The surface this minibinder covers is one face of a helix, the strand beside it and the loops that flank them, on the methylated-DNA--protein-cysteine methyltransferase from Bdellovibrionales, a DNA repair protein. Everything below, structures and outcomes alike, comes from computer prediction; nobody has measured binding in the lab.

Target: MMKVQRKINSAVGVIYLVASEKYLHGIFWKDQKIQKEEAASSAHSSASKILDKTECQIGEYLAGKRQEFNIPIQMDGTAFQKRVWARLAQIPYGETRSYKDIAKELKDANASRAVGTANGRNPISLIVPCHRVISSDGTMGGYAGGLSIKEMLLNLEKTNMKKTGKLK

Starting binder: MFYDLVPFPPNQLEAALARLARLARRYGMSDETERLGRAILRENLRRGATVEIGIDENGYLVFFIDDPNDPDSTFIYIPPRPPR

Co-folded model of the target and the binder:
Amino acid sequence: MMKVQRKINSAVGVIYLVASEKYLHGIFWKDQKIQKEEAASSAHSSASKILDKTECQIGEYLAGKRQEFNIPIQMDGTAFQKRVWARLAQIPYGETRSYKDIAKELKDANASRAVGTANGRNPISLIVPCHRVISSDGTMGGYAGGLSIKEMLLNLEKTNMKKTGKLK
Amino acid sequence: MFYDLVPFPPNQLEAALARLARLARRYGMSDETERLGRAILRENLRRGATVEIGIDENGYLVFFIDDPNDPDSTFIYIPPRPPR
Repeated sequence: MMKVQRKINSAVGVIYLVASEKYLHGIFWKDQKIQKEEAASSAHSSASKILDKTECQIGEYLAGKRQEFNIPIQMDGTAFQKRVWARLAQIPYGETRSYKDIAKELKDANASRAVGTANGRNPISLIVPCHRVISSDGTMGGYAGGLSIKEMLLNLEKTNMKKTGKLK
Repeated sequence: MFYDLVPFPPNQLEAALARLARLARRYGMSDETERLGRAILRENLRRGATVEIGIDENGYLVFFIDDPNDPDSTFIYIPPRPPR
């Protein structure tokens, strides 16, 4: 499976997107050293469509106009990592969970540290919302993009939930 | 929460396709999402992987794929409707 990378500028800084013809595989805060989209042949035009739609939806999300992403994703990792990432994907916009909460939901209450490690290795930031996981005492924990971005994302979600209200 | 994750070993392609069809009818899955789901099932079951298929409370189609010849596992998560 051939993957291509696109570098984009955003309201929270530079973001690196990685896609194949059928799936988004990554939203990263650092260059992944993967073949750049502009150097790829025309055979990668479907990957560019995924990257276009992802870039558009990220822009809408950061502007407070989007609360859910509509992009097919694929992630590879250990069985434990997949379980953590799948659970992260279920955390609603504007809500948070603790590392301990996630460990309990996975039926392994002693796994909070391992959950934190898997959370930090999330390959698809924003869409798989690792920024929504914080420490049990309410402190931030870590974030691959840095704590100032994590804080900005949490404040964005809190603010836009209140402004838009609940259409449901 | 993932509803009723059901594993299908490699020799149960037809059963897996029937399960996908039932999920598609129950949750109003788009034709494009169902076609992608069928392709995932055919590709991975035929190459010897076990595939778990399910759906979340928002209608997202999920696959957990474990190939005994690949140390990595795969998670695929597809919205009920393709991006515009």

On the target, the helix offers K82, A86, A89 and Q90, the strand runs from I73 to G77, and the loops add Y23 and F69 to P72, with K53 on a nearby helix. The binder lays its own last strand, residues 73 to 77, along the target strand. Its F64 and D66 face the target helix, and its proline-rich tail covers the loops. Each candidate below changes the parent sequence, meaning the best design so far, which at first is the starting binder.

### Candidate 1: F64V

The swap is F64V, in the binder's third strand. Computed binding goes down by a large margin, so the parent sequence stays. In the parent, F64 rests against the target's K82 and A86. With V64 the model no longer settles on a trustworthy placement. Valine is smaller and has no aromatic ring, so it probably covers less of that helix face.

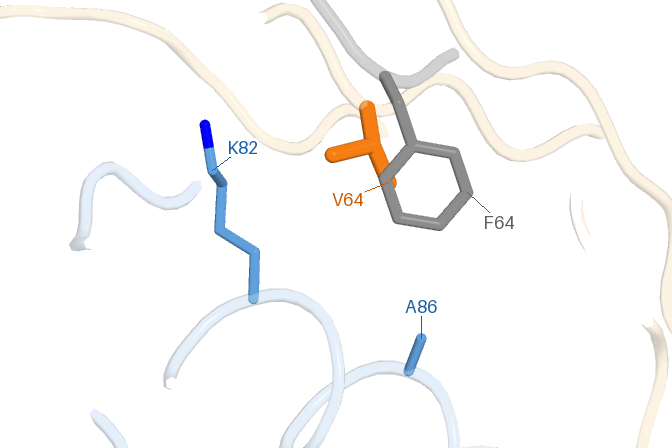
Close-up of F64V, with the old side chain in gray, the new one in orange and the target's K82 and A86 in blue. The close-ups each come from a single predicted structure, whose polar contacts are dashed; a bond that most other predictions lack is treated as absent in the text.

### Candidate 2: F64M/S73I/R81W

Three swaps arrive together: F64M in the third strand, S73I at the start of the last strand and R81W in the tail. The modelled interaction gets much weaker, and the parent sequence is kept. Before the change, F64 covers K82 and A86, S73 pairs backbone to backbone with the target's G77 and touches K82, and R81 only grazes N70. None of these contacts can be relied on afterwards. The three swaps can't be separated here, though this is the second replacement of F64 to go with a large drop.

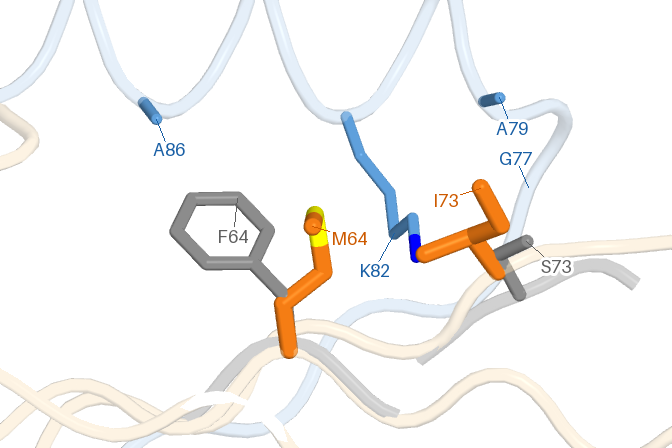
Close-up of S73I and F64M laid onto the parent's pose, with target residues G77, A79, K82 and A86.

### Candidate 3: T74R

T74R sits in the middle of the binder's last strand. Computed binding stays about level, and the parent sequence is retained. T74 lies against the target's Q74 and hydrogen-bonds to D76. R74 gives up the Q74 contact and rests against D76 instead. Arginine's positive charge suits the acidic D76, which may offset what is lost at Q74.

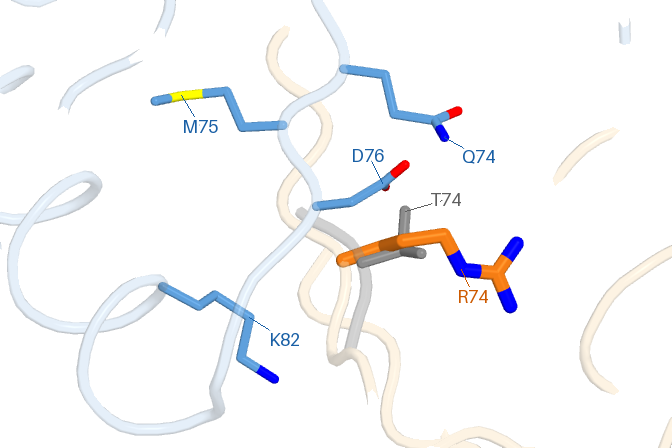
Close-up of T74R, with target residues Q74, M75, D76 and K82.

### Candidate 4: I40A/P79L/P83Q

This candidate combines I40A in the second helix with P79L and P83Q in the tail. It falls far behind the parent sequence in computed binding and is dropped. I40 has only a marginal contact with the target's Y23. P79 sits on N70, I71 and P72, while P83 covers the same loop plus K53 and adds a backbone hydrogen bond to K53. The variant has no dependable placement, so the blame can't be assigned to any one swap.

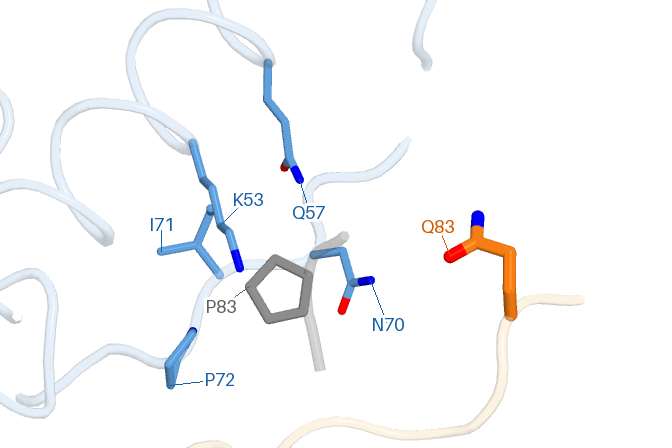
Close-up of P83Q laid onto the parent's pose, with target residues K53, Q57, N70, I71 and P72.

### Candidate 5: S73E/P82K/P83Y

Here S73E in the last strand joins P82K and P83Y in the tail. Again the modelled interaction is much weaker, and the parent sequence carries on. S73 holds the backbone pairing with the target's G77, P82 makes a backbone hydrogen bond to N70, and P83 covers K53 and the N70 to P72 loop. All of this becomes uncertain in the variant. Strand and tail change at once, so the result doesn't say which matters more.

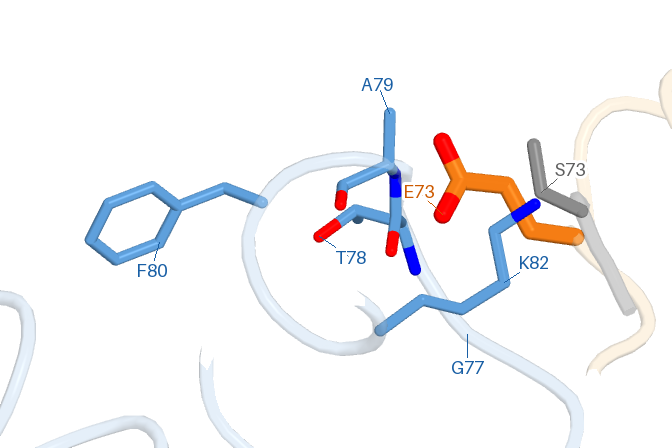
Close-up of S73E laid onto the parent's pose, with target residues G77, T78, A79, F80 and K82.

### Candidate 6: P79T

P79T is a single swap in the loop just after the last strand. Computed binding goes down, plainly though not drastically, and the parent sequence remains. P79 rests on the target's N70, I71 and P72; T79 has no pose the model trusts. Threonine is more polar than proline, which probably suits the greasy I71 and P72 less well.

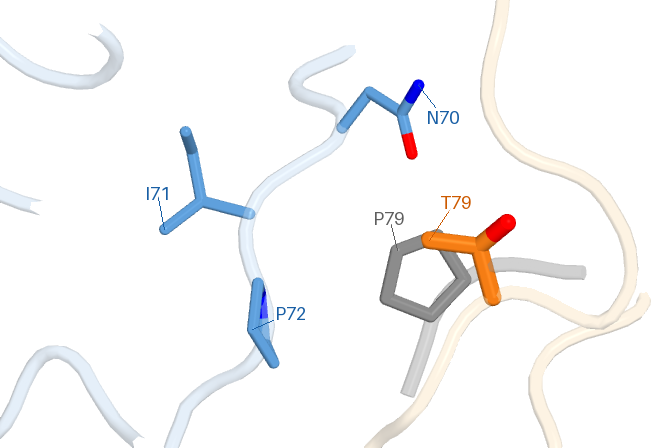
Close-up of P79T laid onto the parent's pose, with target residues N70, I71 and P72.

### Candidate 7: D66R

D66R reverses a charge in the third strand. The modelled interaction gets weaker, a clear loss, and the swap isn't kept. D66 forms a salt bridge with the target's K82. R66 puts a positive charge where K82 is already positive, so repulsion is the likely reason, and the predicted placement is no longer reliable.

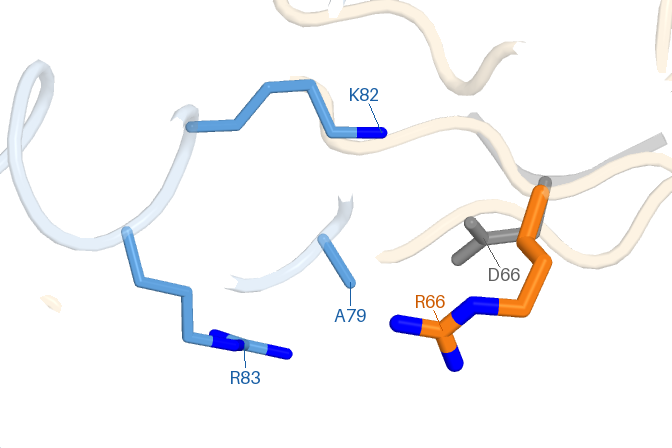
Close-up of D66R, with target residues A79, K82 and R83.

### Candidate 8: S73E

S73E is now tried alone. It brings computed binding down by a wide margin, and the parent sequence stands. S73 pairs with the target's G77 through its backbone and touches K82. On charge alone, glutamate near K82 might look attractive, yet the model finds no placement it can trust. Glutamate is much bulkier than serine, so size may be the problem. This swap is enough for a large loss by itself, although the tail swaps that accompanied it earlier remain unjudged.

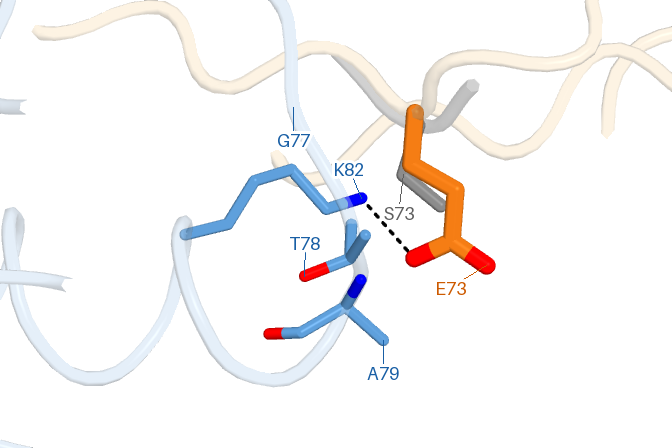
Close-up of S73E, with target residues G77, T78, A79 and K82.

### Candidate 9: F64Y

F64Y keeps the aromatic ring and adds a hydroxyl. Even so, the modelled interaction becomes far weaker, and F64 stays in the parent sequence. The original side chain lies against the target's K82 and A86, and no reliable pose replaces that. An aromatic ring is evidently not sufficient here; the added polar group may be unwelcome beside A86.

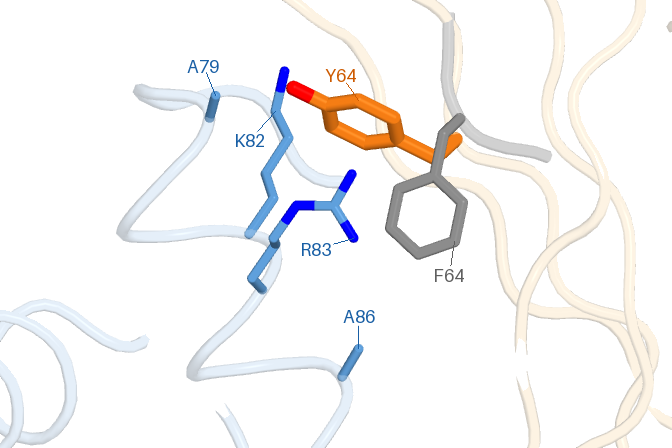
Close-up of F64Y, with target residues A79, K82, R83 and A86.

### Candidate 10: F75P

F75P falls at the centre of the last strand. Computed binding goes down sharply, so the parent sequence is unchanged. F75 does two jobs: its backbone pairs with the target's M75, and its side chain covers M75, K82 and A86. The model has no confidence in where P75 would sit. Proline is smaller and not aromatic, so it probably can't cover the same patch.

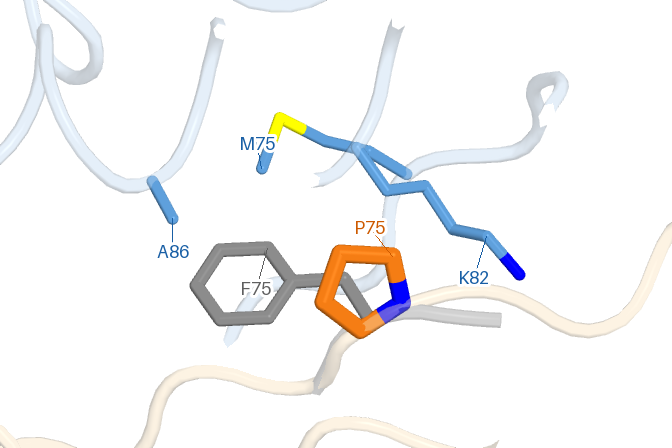
Close-up of F75P, with target residues M75, K82 and A86.

### Candidate 11: Y77Q

Y77Q is at the end of the same strand. Computed binding goes up by a large margin, and Q77 enters the parent sequence. Y77 pairs with the target's I73 through its backbone, lies against I73 and A89, and hydrogen-bonds to Q90. Q77 keeps both I73 contacts but loses A89 and Q90. Nearby, the binder's D56 and E57 now rest against Q90, and E57 adds a backbone hydrogen bond to it, while P83 lets go of I71. Glutamine is smaller than tyrosine, which perhaps leaves room for those neighbours.

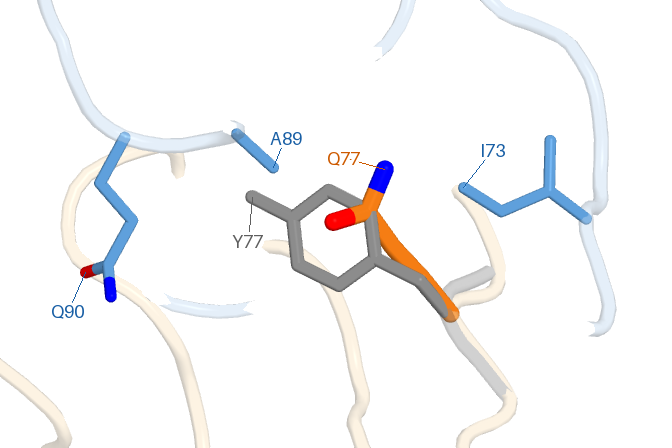
Close-up of Y77Q, with target residues I73, A89 and Q90.

### Candidate 12: D66E/I76L/P82A

Three conservative swaps, D66E, I76L and P82A, are made on the new parent sequence. The modelled interaction gets far weaker, and none is carried forward. Yet the listed contacts barely move: E66 keeps the salt bridge with the target's K82, L76 still lies against Y23 and Q74, and A82 grazes N70 just as P82 does. The contacts don't explain the drop, and the swaps can't be told apart.

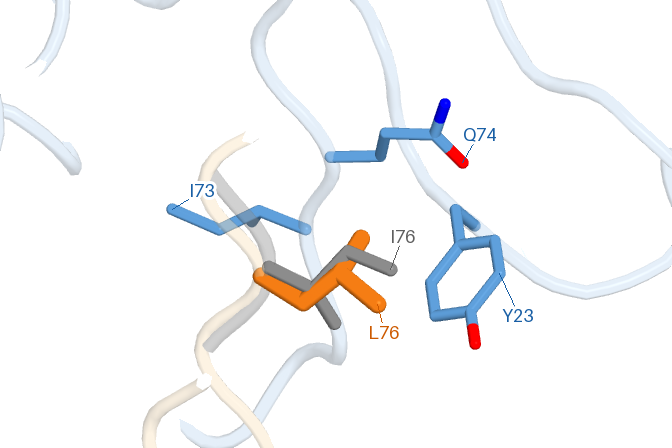
Close-up of I76L, with target residues Y23, I73 and Q74.

### Candidate 13: N58R

N58R changes a loop residue near the end of the target helix. Computed binding is about the same, and the parent sequence keeps N58. N58 has only slight contact with E68, A89 and Q90. The longer R58 reaches further, resting on A89 and hydrogen-bonding to its backbone. Meanwhile the binder's R81 loses its backbone hydrogen bond to N70, so the gain and the loss may roughly cancel.

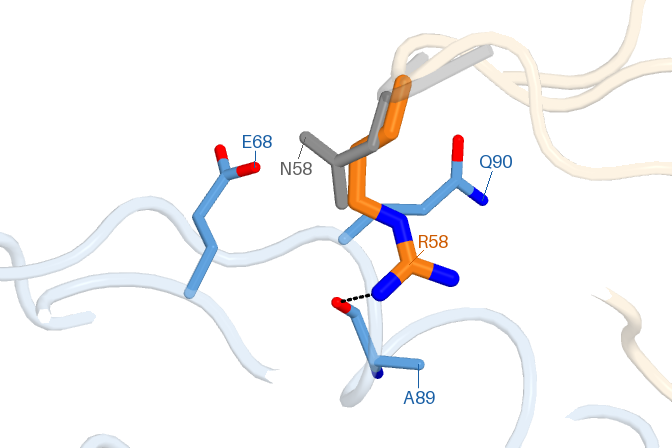
Close-up of N58R, with target residues E68, A89 and Q90.

### Candidate 14: D72E/S73G/P83N

This candidate pairs D72E and S73G, at the start of the last strand, with P83N in the tail. Computed binding goes up, a plain gain, and all three swaps join the parent sequence. E72 still rests on the target's G77. G73 keeps the backbone pairing with G77 but gives up K82, and N83 has little left of P83's contact with K53 and N70. In exchange, P82 forms backbone hydrogen bonds to K53 and N70, and R84 forms one to N70. That firmer tail may account for the gain, but no single swap can be credited.

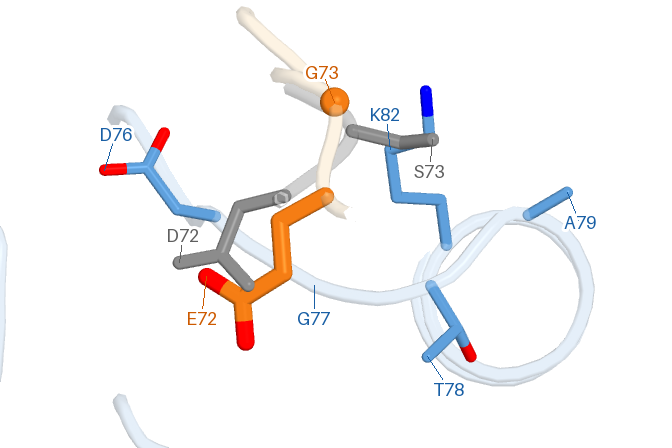
Close-up of S73G and D72E, with target residues D76, G77, T78, A79 and K82.

### Candidate 15: G73L/P79T/P82H

G73L is joined by P79T and P82H, both in the tail. The modelled interaction drops a long way, leaving the parent sequence as it was. G73 pairs with the target's G77, P79 covers N70, I71 and P72, and P82 holds K53 and N70 through its backbone. None of the three replacements has a trustworthy position. P79T alone already costs something on the earlier parent; how the rest divides is unknown.

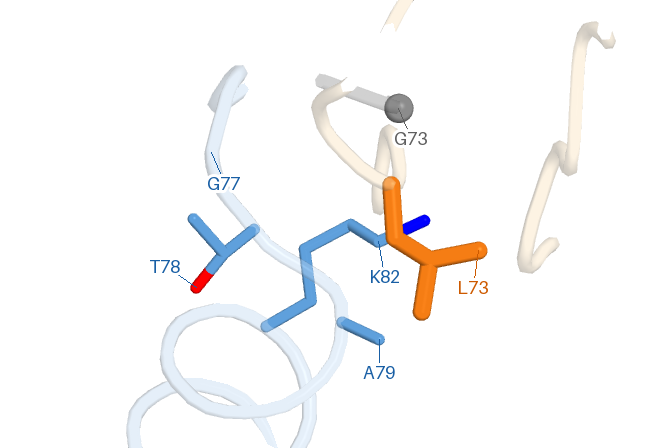
Close-up of G73L laid onto the parent's pose, with target residues G77, T78, A79 and K82.

### Candidate 16: L36T/T74Y/P82T

The swaps are L36T in the second helix, T74Y in the last strand and P82T in the tail. Computed binding falls heavily, and the parent sequence is kept. L36 rests on the target's Y23, which T36 hardly reaches. Y74 lies against Q74 and D76 but lacks T74's hydrogen bond to D76. T82 loses hold of K53 and N70, and R84's backbone hydrogen bond to N70 goes too. The lost tail contacts may contribute, though the three swaps remain entangled.

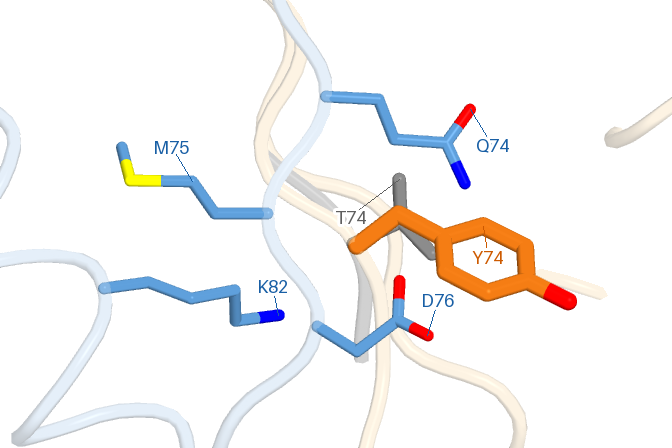
Close-up of T74Y, with target residues Q74, M75, D76 and K82.

### Where the design ends up

The best design overall is the parent sequence that came out of D72E/S73G/P83N, which also carries Y77Q. Its computed binding is far better than the starting binder's, and its predicted interface is confident.

Final binder: MFYDLVPFPPNQLEAALARLARLARRYGMSDETERLGRAILRENLRRGATVEIGIDENGYLVFFIDDPNDPEGTFIQIPPRPNR

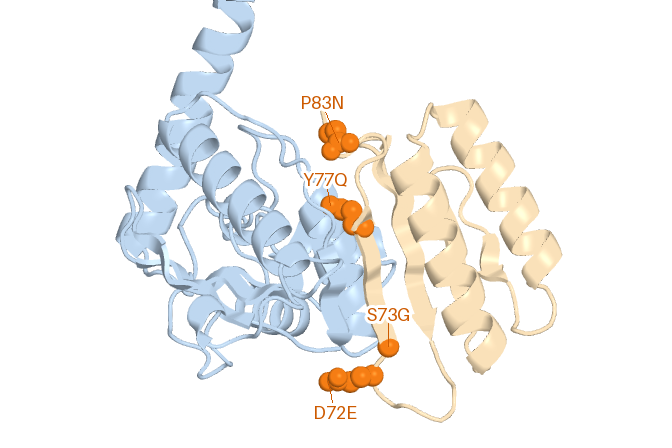
The whole final complex, with the target in pale blue, the binder in pale orange and the side chains that differ from the start shown as orange spheres.

### What this target wants from a binder

The predictions favor a binder strand paired with the target's I73 to G77, and a phenylalanine on each side of the work at K82 and A86. F64 is the most clearly tested: valine and tyrosine each fail badly alone, and methionine does so in company. F75 should also stay, at least over proline.

At position 73 the predictions favor something small. Glutamate alone is costly, isoleucine and leucine appear only in losing combinations, and glycine is part of a winning one. Position 66 wants a negative charge facing K82. Arginine is worse there, while glutamate keeps the salt bridge but was tested only within a losing trio, so aspartate is the safer choice.

At 77, glutamine is strongly favored over tyrosine, with D56 and E57 taking over Q90. Positions 74 and 58 look more forgiving, since arginine changes little at either.

In the tail, P79 is worth keeping against the N70 to P72 loop. P82 is best left alone too, though more tentatively: every replacement came with other swaps, and every such set lost. Position 83 accepts asparagine in a winning set, while glutamine and tyrosine appear only in losing ones. L36 over Y23 is a sensible greasy contact, but its own weight is untested.

The main things to avoid are bulk at 73, positive charge facing K82 and any trimming or polar decoration of F64. Intact contacts are no guarantee either, as D66E/I76L/P82A shows. Whether any of these designs truly binds remains unknown.